# A minibinder against a Mesorhizobium globin

Target globin: MTPDQIRLVQDSFREVVPIRAAAAALFYERLFAIDENLRALFPVRDMTKQGAKLMASLGFVVHGLDRAETILPTVRELAKRHVTYGVEEHHYPIVGQALIETLAAGLGPAFTPPVREAWEAAYGLLASVMIAAAREDQLAA

Starting binder, 91 residues: QKPKFKLEGEHKAYFGRNKETGNLAIVYYSKSDGKWYHLIFDAETFEMSIEEADIEDEDALDYAEDNLVPYSEDDEDDEVANALYYIFFKP

Here is the predicted structure of the unmutated complex.
């Protein structure tokens, strides 16, 4: 990612924060619309707490983009925990699509092509790290 | 009896509120570069800063006690605080 792309992601995320509860709810709605079978990965009934975890995790990753070495150990451990929840590699593109659709709806006209490209790059980087960490954990088993 | 600085592996991170600002804060060790960091998280804006604490392992508890008020799960911002706790501490 370029410094300008990092700035675009961080700036646009700041616009999502005031509506974060609605954004999280929309994310799960979009996620399950794309693949209803993913509902089984969220057995907890209180999706408000799940949405808060999503938004805090996203904030951690977004604000860590300019210091990726500092956050990578935490991201790798998070990926390994997701394997125990049943998350598989093919789920990451579906999550990415739901995220992009949510940002498009939440940001509206502010979700310009450069902003969308920056978020796609950020998620691509995140997903690649999480997939690699998950593969390492499974090979060690 | 130690306060809510308790951690999985107890010497890897300390969670609380910054004494100066009241924002959620984590003092944690990064195994990847061998350094301690002071993370501050604004639960209203979701803005975050991470700075090197410039300390050694043996100083970490004292640093945390000097800079943080220990976190309780009954804190007023419990959804965000619990989410950050989950990310770092795996309850």
């Amino acid at each position: 990612m370029t410094p300008d792309q990092i700035r675009l992601v961080q700036d646009s995320f700041r616009e999502v924060v005031p509506i974060r509860a609605a954004a999280a709810a929309l994310f799960y709605e979009r996620l399950f619309a794309i693949d209803e079978n993913l509902r089984a990965l969220f057995p907890v009934r209180d999706m408000t707490k799940q949405g808060a975890k999503l938004m805090a995790s996203l904030g951690f990753v977004v604000h860590g983009l300019d210091r990726a070495e500092t956050i990578l150990p935490t991201v790798r451990e998070l990926a390994k925990r997701h394997v125990t929840y049943g998350v598989e590699e093919h789920h990451y593109p579906i999550v990415g699509q739901a995220l992009i659709e949510t940002l498009a709806a939440g940001l509206g006209p502010a979700f310009t092509p450069p902003v969308r490209e920056a978020w796609e790059a950020a998620y691509g980087l995140l997903a690649s790290v999480m997939i690699a960490a998950a593969r390492e954990d499974q090979l060690a088993a | 009896q130690k306060p809510k600085f308790k951690l999985e592996g107890e010497h890897k991170a300390y969670f609380g509120r910054n004494k100066e600002t009241g924002n959620l804060a984590i003092v944690y060790y990064s195994k990847s570069d061998g350094k301690w960091y002071h993370l501050i998280f604004d639960a209203e804006t979701f803005e975050m800063s991470i700075e090197e604490a410039d300390i050694e392992d043996e100083d970490a508890l004292d640093y945390a006690e000097d800079n943080l008020v220990p976190y309780s799960e009954d804190d007023e911002d419990d959804e965000v605080a619990n989410a950050l706790y989950y990310i770092f501490f795996k309850p």

The site lay on the globin's helices. It offered nonpolar side chains such as F13, V17, M55, A56 and F60, along with charged ones including R14, R20, K53, E77, R81 and the loop residue R67. All structures and binding outcomes here are computational predictions, not experimental measurements.

## Binder strand 4, helix 3 and nearby positions

The first candidate combined F46M in strand 4 with A83L in helix 3, and it scored below the starting design. Neither design could be placed reliably on the globin, so contacts offered no explanation. The start remained the current lead.

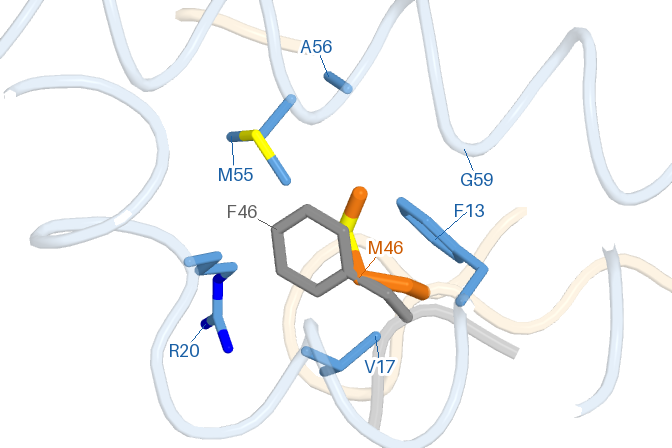
F46M near target F13, V17 and M55, with the old side chain in gray, the new one in orange and target residues in blue. Only one of the repeated predictions is pictured each time, with dashes for its possible hydrogen bonds; the discussion ignores those that don't recur across predictions.

S32A in a loop and E79R in helix 3 decreased predicted affinity. The pair removed a hydroxyl and reversed a charge, and the binder's position stayed uncertain.

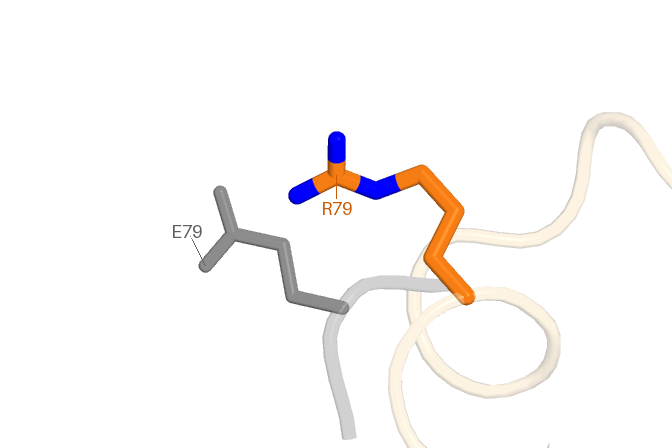
E79R, with the old binder laid onto the new pose and no target residue close enough to draw.

With I50Y in strand 4 and K90Y near the C-terminus, predicted affinity was about unchanged. This candidate did have identifiable contacts: Y50 rested against target R67 and T70, and Y90 grazed target R81 and Y85. They brought no clear advantage, and the edits were not kept.

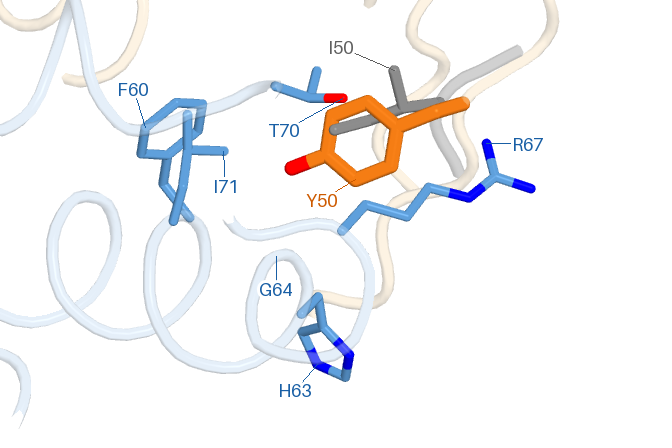
I50Y near target H63, R67 and T70.

Y28F in strand 2, paired with E79K, scored below the current lead. Deleting a ring hydroxyl and placing a positive charge at binder position 79 left the docking unresolved.

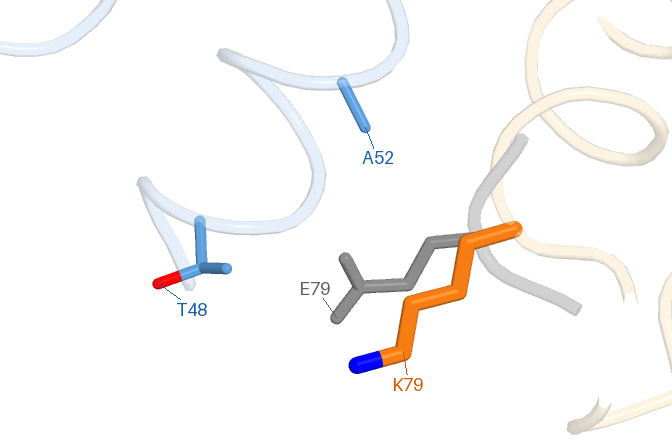
E79K near target T48 and A52.

When S32W, S49Y and I50L were introduced, predicted affinity decreased. Two small serines had become large aromatics, but the added surface yielded no dependable interface.

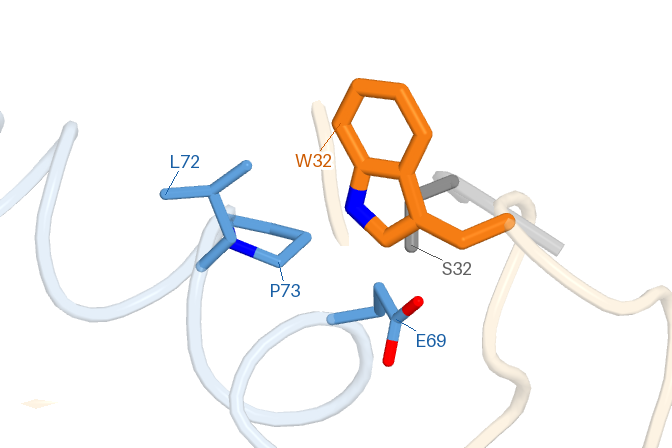
S32W near target E69, L72 and P73.

E44L and S49E scored about level with the current lead and were dropped. They effectively moved a negative charge from a loop into strand 4, without settling the binder's placement.

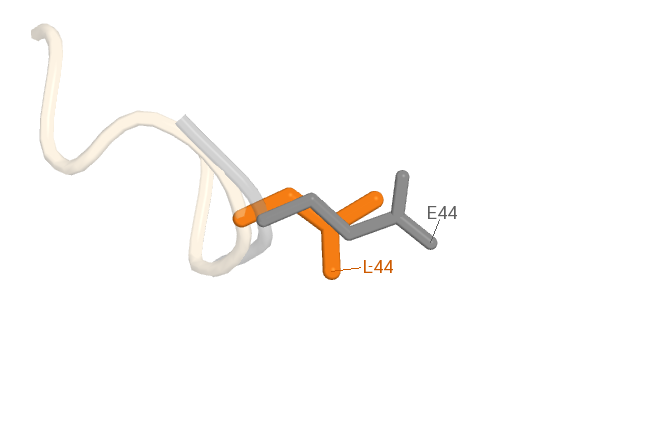
E44L, with no target residue close enough to draw.

The combination of S49G, E79D and F88Y decreased predicted affinity. Glycine tends to weaken strands and aspartate helices, though the binding mode was too uncertain to test either explanation.

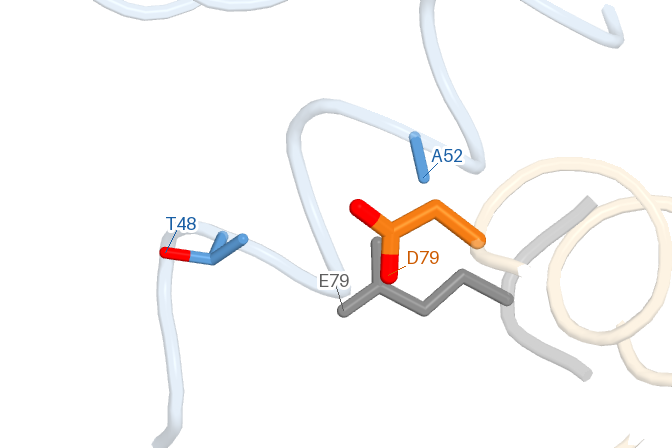
E79D near target T48 and A52.

S32Y, E47Y and Y86K together scored below the current lead. The edits made the binder more positive, which may have suited this lysine- and arginine-rich site poorly, but there were no trustworthy contacts to confirm it.

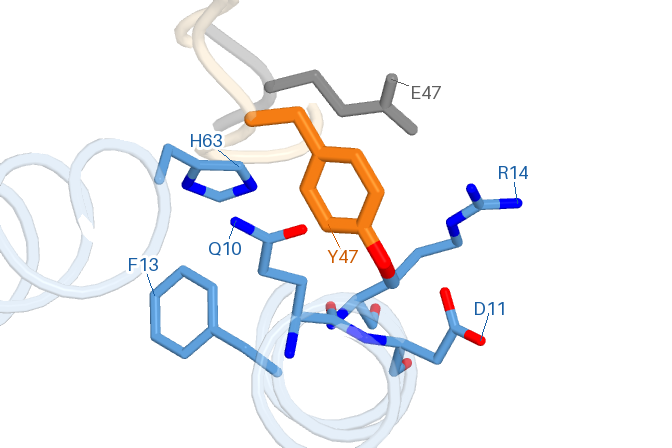
E47Y near target F13, R14 and H63.

For E44F with M48T, predicted affinity decreased. A loop gained an aromatic ring and strand 4 lost a long nonpolar side chain, while the orientation on the target remained in doubt.

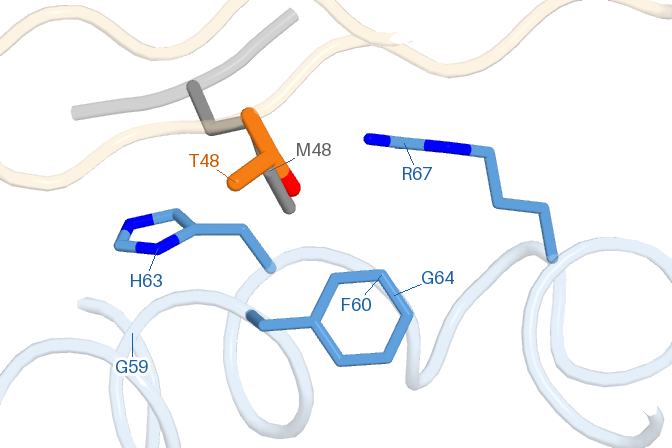
M48T near target F60, H63 and R67.

E79P and Y86D, both in helix 3, increased predicted affinity, and this candidate became the current lead. The previously unplaced binder now had a defined pose. Its D86 formed a salt bridge with target K53 and a backbone hydrogen bond to target R81, so an acid plausibly suited this positive patch. P79 made no consistent contact, although proline can help set the start of a helix. The two contributions could not be separated.

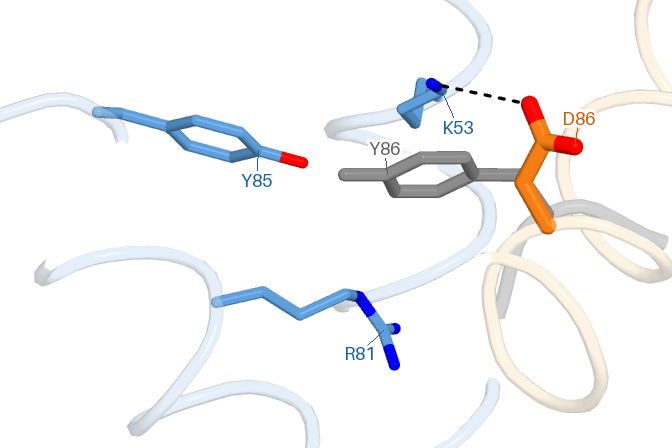
Y86D near target K53, R81 and Y85.

## The binder's sheet and the target surface around M55 and F60

F46H with E47P scored far below the current lead. Binder F46 had nestled among target F13, V17, R20, M55 and A56, with a backbone hydrogen bond to H63, while binder E47 had formed a salt bridge with R14. The candidate lost its defined pose. Histidine probably fitted the largely nonpolar pocket badly, and proline both removed the charge and could have distorted the strand.

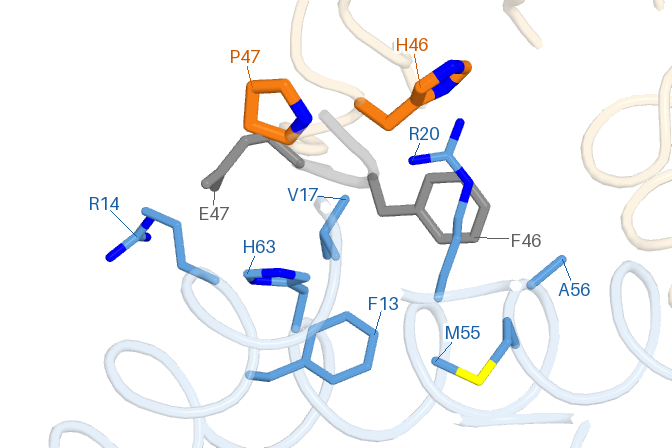
F46H and E47P near target F13, R14 and M55, with the variant laid onto the earlier design's pose.

In the candidate carrying Y28H, F41L and K90R, predicted affinity decreased sharply. Binder Y28 had lain against target T70, F41 in strand 3 had brushed A56, G59 and F60, and K90 had made a backbone hydrogen bond to R81. Afterwards the binder could not be placed reliably. Shrinking two aromatic residues may have disturbed the sheet's fit, but no single edit could be blamed.

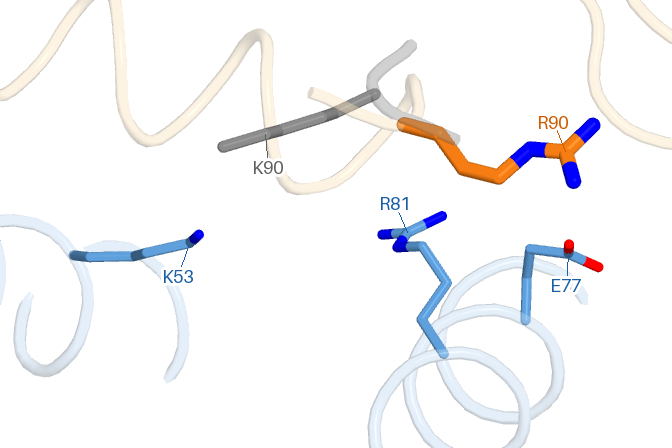
K90R near target K53, E77 and R81.

F41E and F46Y also scored far below the current lead, leaving no credible docking. They put a carboxylate where binder F41 had faced target A56 and F60, and a hydroxyl into the pocket around target M55. Both groups are costly to bury without hydrogen-bonding partners, which could account for the loss.

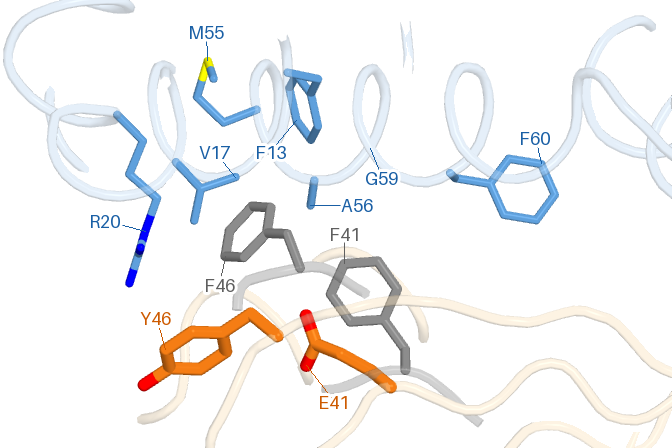
F46Y and F41E near target M55, A56 and F60, with the variant laid onto the earlier design's pose.

F46N, E47S and F88M brought a large decrease in predicted affinity. The edits made the pocket residue small and polar, removed the acid paired with target R14, and replaced the ring that had leaned on target F60 and T74. The pose again became uncertain, as it had with histidine or tyrosine at binder position 46.

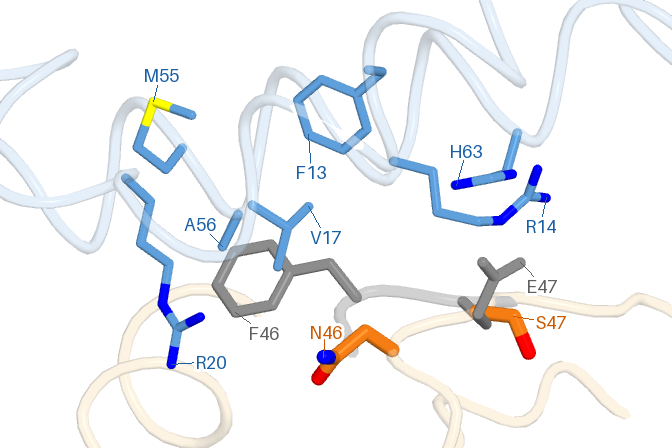
F46N and E47S near target F13, R14 and M55, with the variant laid onto the earlier design's pose.

F46M, E65D and F88V scored below the current lead. The binder stayed docked, and M46 kept the phenylalanine's contacts apart from target M55. Binder position 65 was clear of the target before and after. V88 lost both F60 and T74, presumably because valine was too short.

Elsewhere, binder L84 picked up target F60 and K90 settled against R81. However, binder Y37 lost T70, L39 lost F60, and I50 lost its backbone hydrogen bond to R67. This thinner coverage may have mattered more than the methionine.

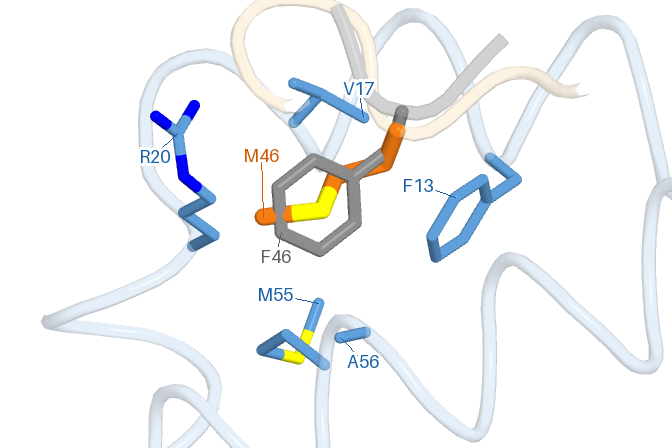
F46M near target F13, V17 and M55.

With S30N, K31S and F46L, predicted affinity increased greatly, and the candidate became the current lead. Binder positions 30 and 31, at the end of strand 2 and in the following loop, had made no lasting contacts. Now N30 hydrogen-bonded to the backbone of target E69 and sat against T70 and P73, while S31 lightly touched P73. L46 retained all of the phenylalanine's packing partners, though not the backbone hydrogen bond to H63.

Binder Y28 also gained a hydrogen bond to the backbone of target T70, S32 met P73, and F41 pressed more firmly on F60. The gain could have come from the new contacts around P73, from leucine's fit in the pocket, or from both.

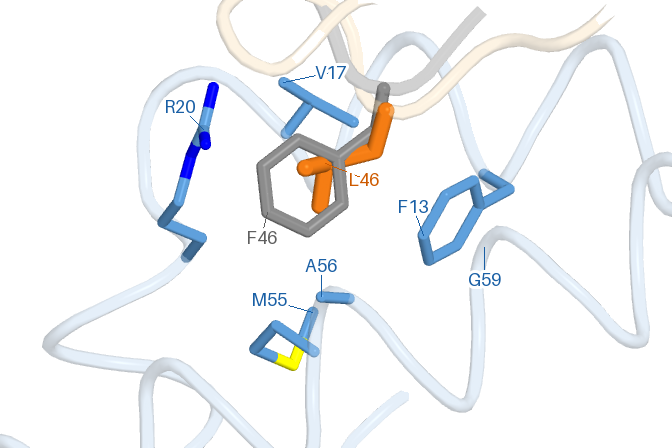
F46L near target F13, V17 and M55.

## The binder's C-terminal region and target K53 and R81

I26V and F89Q scored above the current lead and replaced it. Binder position 26, in strand 2, stayed away from the target. In the tail, F89 had lacked a steady partner, whereas Q89 made a backbone hydrogen bond to target R81. Binder P91 came to rest on R81 as K90 gave up its own backbone bond there, and L46 lost touch with V17. A polar residue at 89 may have let the tail settle better, although I26V was never tested apart from it.

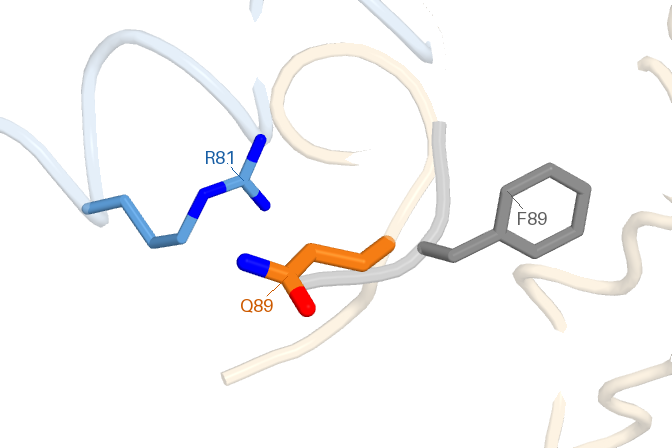
F89Q near target R81.

N82Q and A83L in helix 3 decreased predicted affinity and were not kept. Both original residues had sat against target K53. Q82 only skimmed it, and L83 reached A56 and S57 instead. Binder P79 gained K53 and I87 gained T74, but Y28 and N30 lost their hydrogen bonds to the target backbone, and N30 left P73. The larger side chains may have shifted the binder enough to loosen that other edge of the interface.

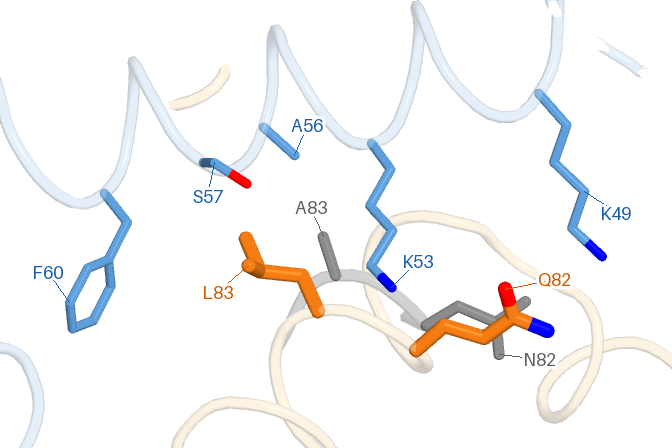
A83L and N82Q near target K53, A56 and S57.

## The whole interface

The best design carried I26V, S30N, K31S, F46L, E79P, Y86D and F89Q. It scored far above the start and had a confidently predicted interface.

Final binder: QKPKFKLEGEHKAYFGRNKETGNLAVVYYNSSDGKWYHLIFDAETLEMSIEEADIEDEDALDYAEDNLVPYSEDDEDDPVANALYDIFQKP

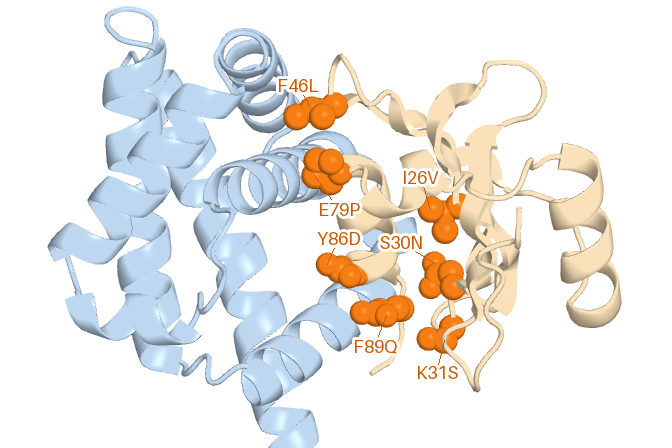
The final complex, with the target in pale blue, the binder in pale orange and side chains that differ from the start as orange spheres.

The predictions favored a nonpolar center. Binder L46 occupied the pocket formed by target F13, R20, M55 and A56, while L39, F41, M48, I87 and F88 gathered around target F60. Leucine, phenylalanine and methionine were each compatible with docking at position 46, and leucine was present in the best design.

Around that center, the models favored complementary charges: binder E47 with target R14, D86 with K53, and K90 with E77. Binder Y28 and N30 supplied hydrogen bonds to the target backbone at T70 and E69, and D86, I87 and Q89 held R81 through backbone bonds. Proline at 79, lying against target K49 and A52, and compact residues at 82 and 83 completed the helix contact.

The predictions argued against polar groups at binder positions 41 and 46, losing the acid at 47, replacing the ring at 88 with methionine or valine, and enlarging 82 and 83 together. Every edit was tested in combination, so these preferences remained inferences.